The target is an HPr family phosphocarrier protein from Ureaplasma.

Target sequence: MVRRKYIIKAKVEDFIKCISSLVNQTCDFSSSIKVHANNMKADGKSIINIMALGIVENTAVEFVANGDDEHEAIQRIHEILERYEVI

Starting minibinder sequence: DDEEAEEFKILLEILQNPDELDVSEVIKAIQLFIRLFRAAAAAAGDDDDDDDDEDVNSEIERALRRRLSGAEFKEFKRKLKKLDKKLRKLLQ

Here is the predicted structure of the unmutated complex.
Amino acid sequence: MVRRKYIIKAKVEDFIKCISSLVNQTCDFSSSIKVHANNMKADGKSIINIMALGIVENTAVEFVANGDDEHEAIQRIHEILERYEVI
Amino acid sequence: DDEEAEEFKILLEILQNPDELDVSEVIKAIQLFIRLFRAAAAAAGDDDDDDDDEDVNSEIERALRRRLSGAEFKEFKRKLKKLDKKLRKLLQ
Repeated sequence: MVRRKYIIKAKVEDFIKCISSLVNQTCDFSSSIKVHANNMKADGKSIINIMALGIVENTAVEFVANGDDEHEAIQRIHEILERYEVI
Repeated sequence: DDEEAEEFKILLEILQNPDELDVSEVIKAIQLFIRLFRAAAAAAGDDDDDDDDEDVNSEIERALRRRLSGAEFKEFKRKLKKLDKKLRKLLQ
């Protein structure tokens, strides 16, 4: 099980595209992905689940990967967050 | 609240044909859903102070079951699932 925490630095409209890329890429990993924010947890492989967290600018978010490819999954999530400049 | 009831009606109309929605309509439907979900969750779940993070799916089900019959709820879940898949494809 691997987890990493971030503070989101982007507005909601910019974050939607990031979420879509995250979900599309995380669906290719065998690991389970959970996203924690605002005292809720969401399936990291569902766009609507993640959007329901209500993430806004300066929200603390934690990604949790658990499975055989957990390290690869968490690294890919980090790269996507950097690419969209949301962290 | 009459505004919330009207927004919920609009969401149901949008979801009748989710495969025919464009990107803008899908995003609008999801944003509307999130507004309704947060309003319903605030009314129902503000007394729940559990230490564990609450599963979003459990919260969505609880909020929607107060507004929908069992049959309506199952159909709504199916349409949301299609919408989620459609959004993934549109935003690739």

All structures and binding changes described here are computational predictions rather than experimental observations.

The first mutant of the binder is p.Glu54His/p.Asp84Leu/p.Leu91Asn. Loop residue Glu54 makes backbone hydrogen bonds with target Asn39 and Lys41. In helix 4, Asp84 hydrogen-bonds to target Ser46 and the backbone of Ile47 and Ile48, while Leu91 rests against Ser20. The predicted effect is negative, and the starting design remains the parent. The mutant cannot be placed reliably on the target. Leucine cannot replace Asp84's side-chain hydrogen bonds, a plausible cause, though the substitutions are not tested separately.

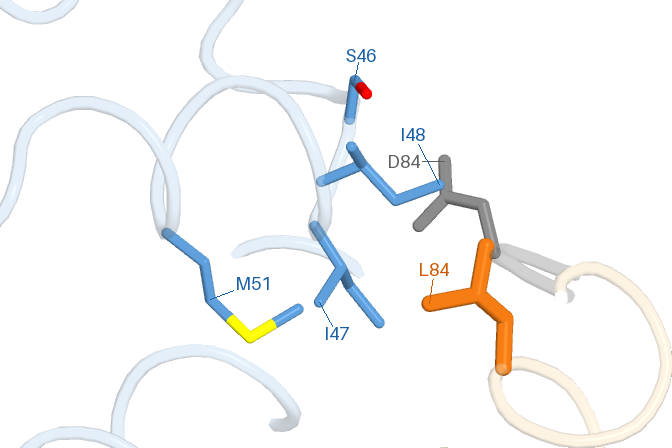
The p.Asp84Leu substitution beside target Ser46, Ile47, Ile48 and Met51, with the old side chain gray, the new one orange and target residues blue. Throughout, dashed lines are the polar contacts of just the one model drawn; the text follows the consensus of the predictions, so the two can differ.

In helix 2, p.Gln31Leu replaces a residue that only grazes target Ile16. Predicted binding is essentially unchanged, so the parent stays. Leucine brushes Ile16 and Met51, and binder Arg38 gains contact with target Gly54. Position 31 may be too peripheral for added hydrophobicity to matter.

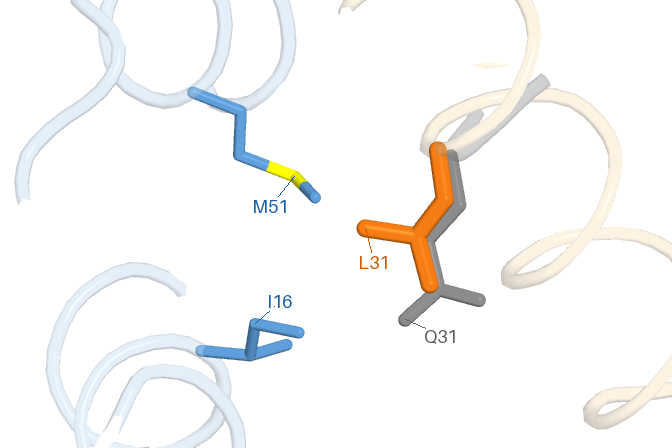
The p.Gln31Leu substitution near target Ile16 and Met51.

Next comes p.Phe37Glu/p.Arg88Phe/p.Leu91Val. Phe37 lies against target Met40 and Ala52, Arg88 touches Val23 and Ile47 and hydrogen-bonds to Asn24, and Leu91 meets Ser20. The combination is expected to hurt and is dropped. No dependable binding mode emerges. A charge facing nonpolar residues and the loss of arginine's hydrogen-bonding group are both possible causes.

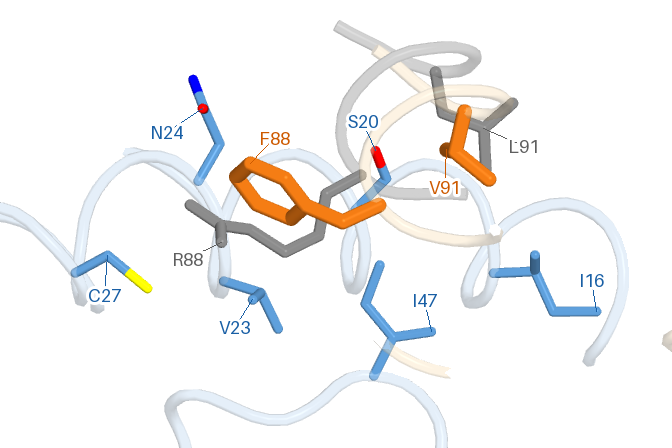
The p.Arg88Phe and p.Leu91Val substitutions near target Ser20, Val23, Asn24 and Ile47.

Mutant p.Asn57Gln lengthens a helix 3 residue that hydrogen-bonds to target Asn49. It is predicted to bind more tightly and becomes the parent. Glutamine retains the bond, and binder Arg88 now also leans against target Asn24. The extra methylene may let the amide reach its partner more comfortably.

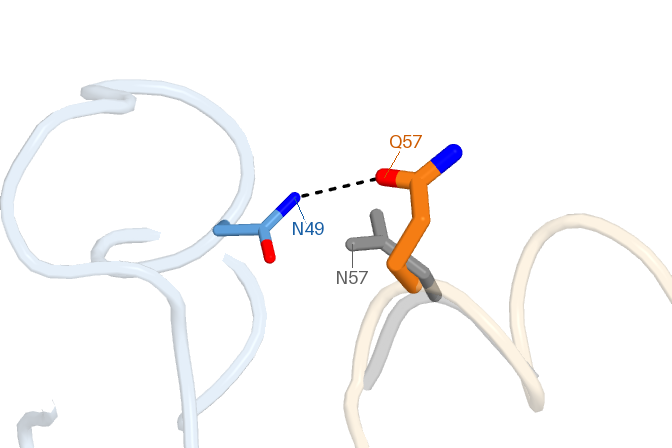
The p.Asn57Gln substitution beside target Asn49.

In p.Asp53Val/p.Leu87Trp/p.Arg88Phe, the original loop aspartate hydrogen-bonds to target His36 and lies along Asn39, Met40 and Lys41. Leu87 touches target Ile47, and Arg88 meets Val23, Asn24 and Ile47. The predicted effect is strongly negative, and the parent is kept. The mutant's placement is uncertain. Valine cannot bond to His36 through its side chain, and the neighboring aromatic rings may crowd Ile47.

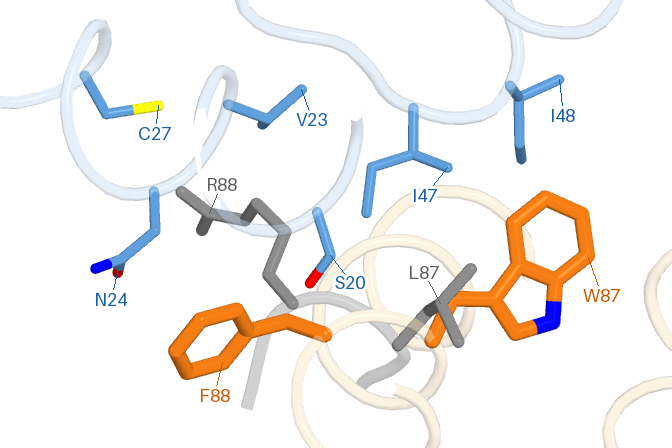
The p.Arg88Phe and p.Leu87Trp substitutions near target Val23, Asn24, Ile47 and Ile48.

Mutant p.Phe33Tyr/p.Ile60Glu alters Phe33, which sits against target Ile48, and Ile60, which skims Asn49 and Ala52. The pair is expected to reduce affinity sharply and is discarded. The model finds no trustworthy arrangement of the complex. Both substitutions add polar groups at hydrophobic positions, which could disturb the interface or the binder's own core.

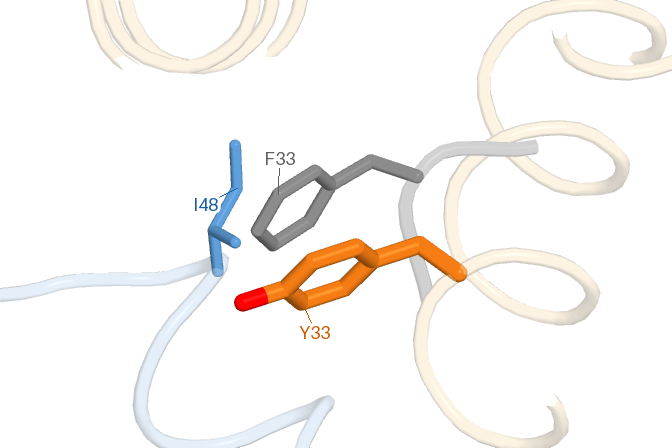
The p.Phe33Tyr substitution beside target Ile48.

With p.Ile30Leu, an isomer replaces a helix 2 residue touching target Ile48 and Met51. The computed effect is neutral, leaving the parent in place. Leucine holds Met51 but loses Ile48, suggesting that either aliphatic shape serves here.

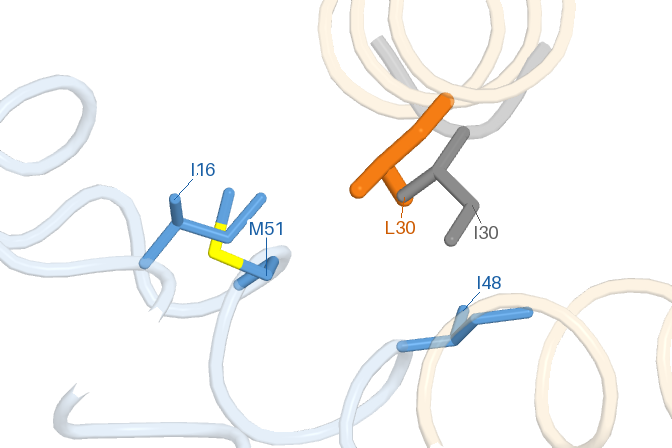
The p.Ile30Leu substitution near target Ile16, Ile48 and Met51.

Near the binder's C-terminus, p.Leu91Tyr enlarges the residue resting on target Ser20. Affinity is expected to stay about the same, and the substitution is not adopted. Tyrosine spreads across target Ile16, Lys17 and Ser20 and forms a backbone-mediated hydrogen bond with Ser20. Wider contact at this probably exposed edge seems to add little.

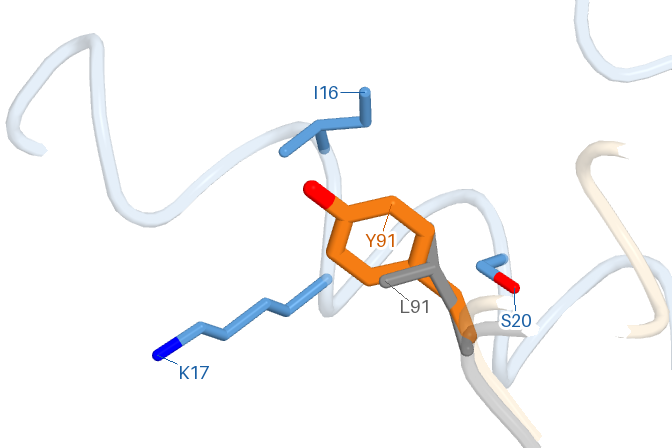
The p.Leu91Tyr substitution near target Ile16, Lys17 and Ser20.

Mutant p.Ser24Asp changes a helix 2 residue with no lasting target contact. Predicted binding holds level, and so the parent stands. Aspartate also stays clear of the target, which probably explains the tolerance, although binder Arg88 loses its packing against target Asn24.

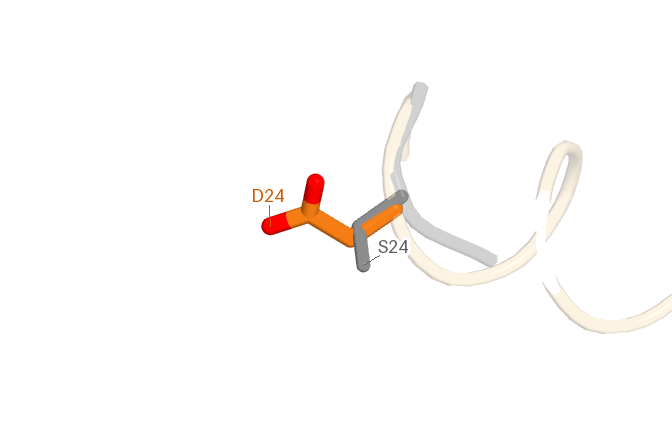
The p.Ser24Asp substitution, with no target residue close enough to draw.

In helix 3, p.Glu59Phe replaces another residue that does not consistently reach the target. The change is computed to be unfavorable and is set aside. Phenylalanine finds no stable partner, and binder Asp84 loses its hydrogen bond to the backbone of target Ile48. The effect may be indirect, but the contacts do not show how.

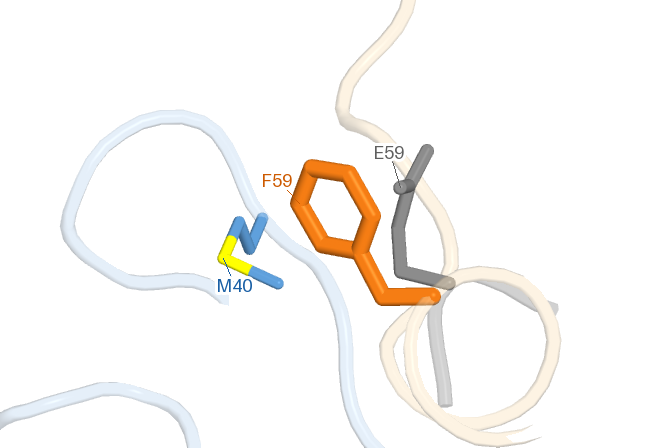
The p.Glu59Phe substitution with target Met40.

Mutant p.Asp84Glu extends the acidic side chain that touches target Ser46, Ile47 and Ile48, hydrogen-bonding to the serine and to both isoleucine backbones. This is expected to enhance affinity, and the mutant becomes the parent. Glutamate keeps the same contacts. Backbone NH groups at the start of a helix, as here in the target, attract carboxylates, and the longer side chain may approach them with better geometry.

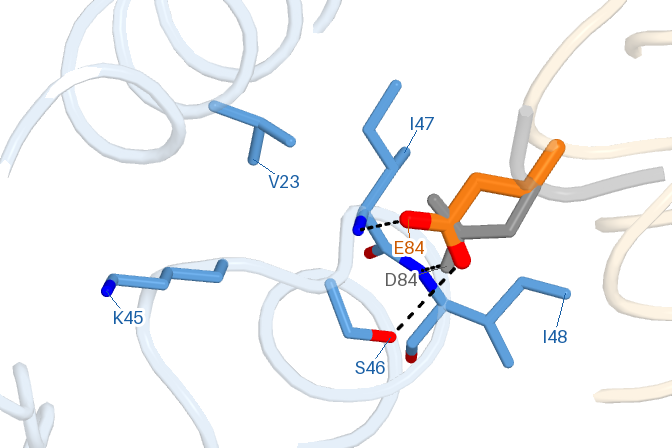
The p.Asp84Glu substitution beside target Lys45, Ser46, Ile47 and Ile48.

Mutant p.Glu6Arg/p.Ile34Val reverses a charge in helix 1, away from the interface, and shortens a helix 2 residue contacting target Met51 and Ala52. The predicted effect is positive, and both substitutions are carried forward. Valine keeps those contacts and Arg6 makes no persistent ones, while binder Arg38 gains target Gly54 and binder Val56 gains target Leu53. The smaller residue may let the helix settle closer, but the charge reversal could also contribute.

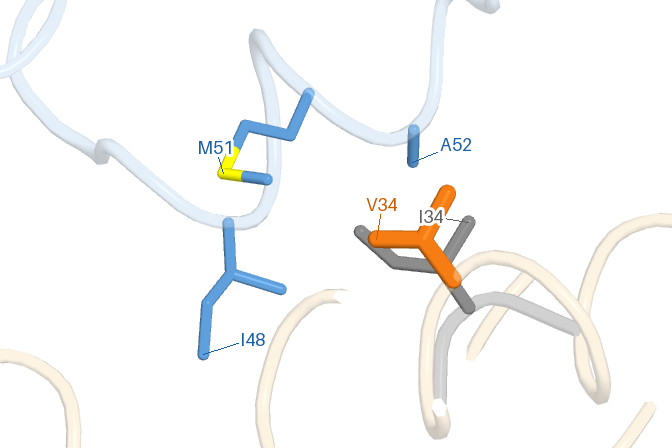
The p.Ile34Val substitution near target Ile48, Met51 and Ala52.

The substitutions p.Glu54Asp/p.Gln57Pro/p.Leu87Ile involve Glu54's backbone pairing with target Asn39 and Lys41, Gln57's bond to Asn49, and Leu87's contact with Ile47. This mutant is predicted to bind much more weakly and is rejected. Its position on the target is unresolved. Proline is a likely suspect, since it removes the side-chain amide and constrains the backbone, though its effect is not isolated.

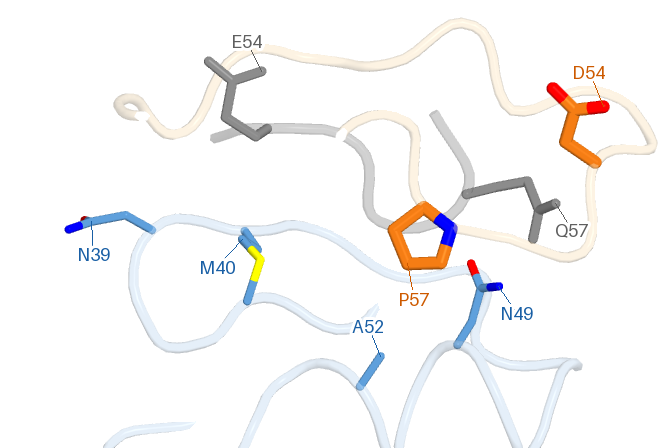
The p.Glu54Asp and p.Gln57Pro substitutions, overlaid on the parent's pose, near target Asn39, Met40, Asn49 and Ala52.

In p.Pro18Val/p.Ile30Leu/p.Leu32Gln, only Ile30 starts with a regular target contact, at Met51. Together the substitutions are expected to help, making this the new parent. Leu30 reaches target Ile48 as well as Met51, while Val18 and Gln32 stay off the interface. Since p.Ile30Leu alone was neutral in an earlier parent, the gain may involve changes within the binder's fold or depend on the combination.

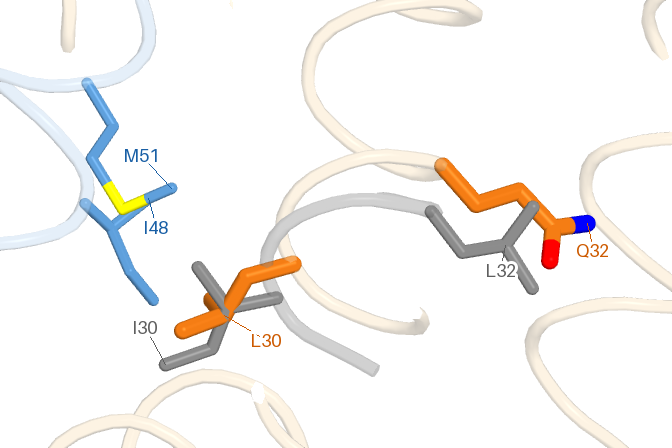
The p.Ile30Leu and p.Leu32Gln substitutions with target Ile48 and Met51.

Mutant p.Glu54Asn removes a charge from the loop residue whose backbone pairs with target Asn39 and Lys41. No appreciable change in binding is predicted, and the parent is retained. Asparagine still hydrogen-bonds to both backbones. Binder Ile27 gains target Ile16, while binder Asp53 loses target Lys41. Position 54 appears to contribute mainly through its backbone.

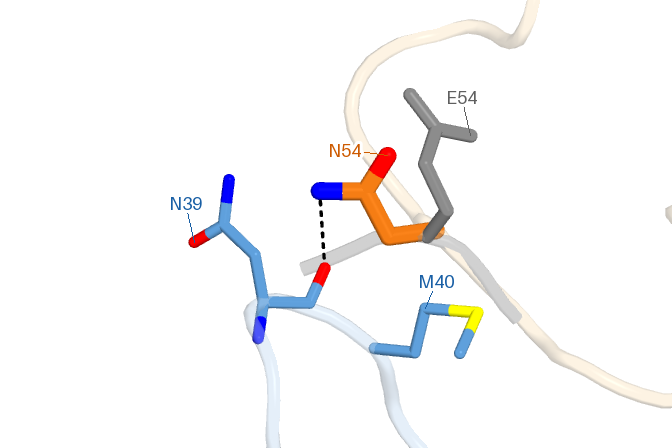
The p.Glu54Asn substitution beside target Asn39 and Met40.

In helix 2, p.Arg38Ala truncates the side chain lying against target Gly54. The substitution is computed to be highly unfavorable and is not kept. Alanine no longer reaches the target. A long side chain may be needed to cover the surface beside glycine, though this contact alone hardly explains so large an effect, and the lost charge could matter too.

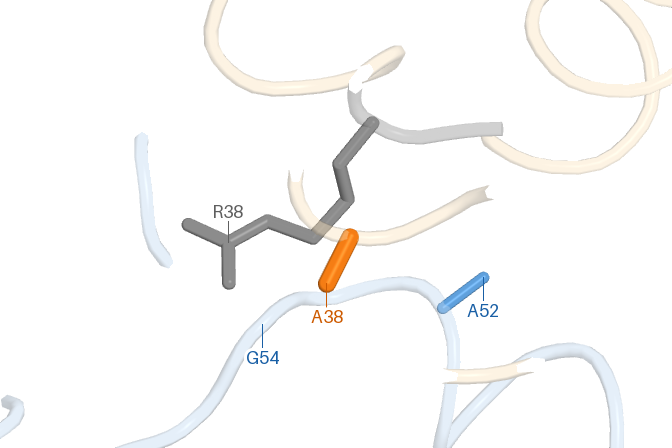
The p.Arg38Ala substitution near target Ala52 and Gly54.

Mutant p.Phe37Val/p.Asp53Leu/p.Leu80Ala alters Phe37 against target Met40 and Ala52, Asp53 with its bond to His36, and Leu80 against Ile48. It is expected to hurt considerably, so the parent is unchanged. Val37 loses touch with the target and Ala80 only grazes Ile48. Leu53 lies along target His36, Asn39, Met40 and Lys41 but makes no hydrogen bond. Reduced hydrophobic coverage and the missing bond may share the blame.

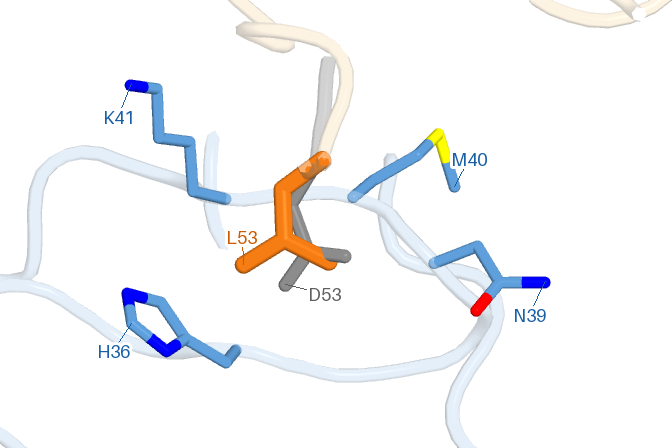
The p.Asp53Leu substitution beside target His36, Asn39, Met40 and Lys41.

Mutant p.Gln31Ile/p.Val34Ile/p.Glu84Asp changes Gln31, which brushes target Ile16 and Met51, Val34, which meets Met51 and Ala52, and Glu84, which bonds to Ser46, Ile47 and Ile48. The predicted effect is negative, and the parent stays. Ile31 loses contact and Ile34 keeps its partners. Asp84 retains the hydrogen bonds but no longer packs against target Ile47. Binder Leu83 and Leu87 gain target Ile48, and Arg88 trades packing against target Asn24 for a backbone-mediated bond. Reverting positions 34 and 84 may undo earlier gains, although Ile31 could also contribute.

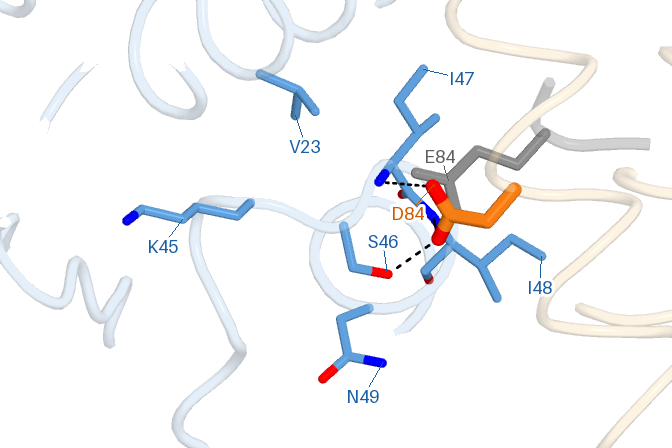
The p.Glu84Asp substitution near target Ser46, Ile47, Ile48 and Asn49.

The best design overall carries p.Glu6Arg/p.Pro18Val/p.Ile30Leu/p.Leu32Gln/p.Ile34Val/p.Asn57Gln/p.Asp84Glu. It is predicted to bind far more tightly than the starting design, with a confidently modelled interface.

Final sequence: DDEEAREFKILLEILQNVDELDVSEVIKALQQFVRLFRAAAAAAGDDDDDDDDEDVQSEIERALRRRLSGAEFKEFKRKLKKLEKKLRKLLQ

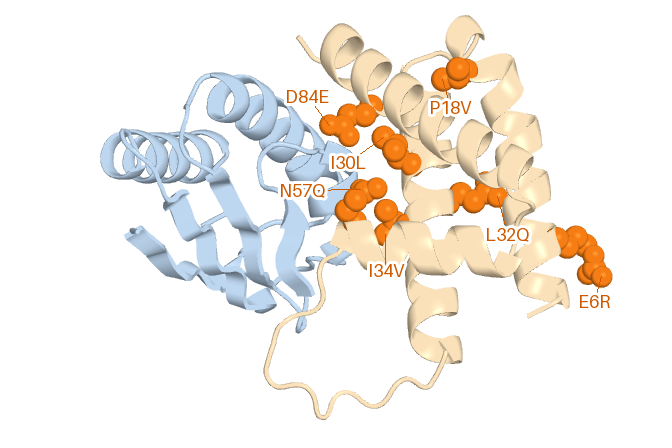
The final complex, with the target pale blue, the binder pale orange and side chains that differ from the start as orange spheres.

The predictions favor nonpolar cover for target Met40, Ile47, Ile48, Met51 and Ala52, supplied by aliphatic binder residues at 30, 34, 56, 80 and 87 and phenylalanines at 33 and 37. They also favor well-placed polar groups. Single substitutions support glutamate at 84 for target Ser46 and the adjoining backbone, glutamine at 57 for target Asn49, and arginine over alanine at 38 beside target Gly54. The model also retains binder Asp53 for target His36, Arg88 for target Asn24, and backbone pairing from positions 54 and 56 to the target's Asn39–Lys41 stretch.

Extra hydrophobicity at 31 or bulk at 91 brings no predicted gain, and phenylalanine at 59 is disfavored. On the weaker evidence of combined substitutions, the predictions argue against making the hydrophobic patch more polar, shrinking positions 37 and 80, placing proline at 57, or swapping the hydrogen-bonding residues at 53, 84 and 88 for nonpolar ones.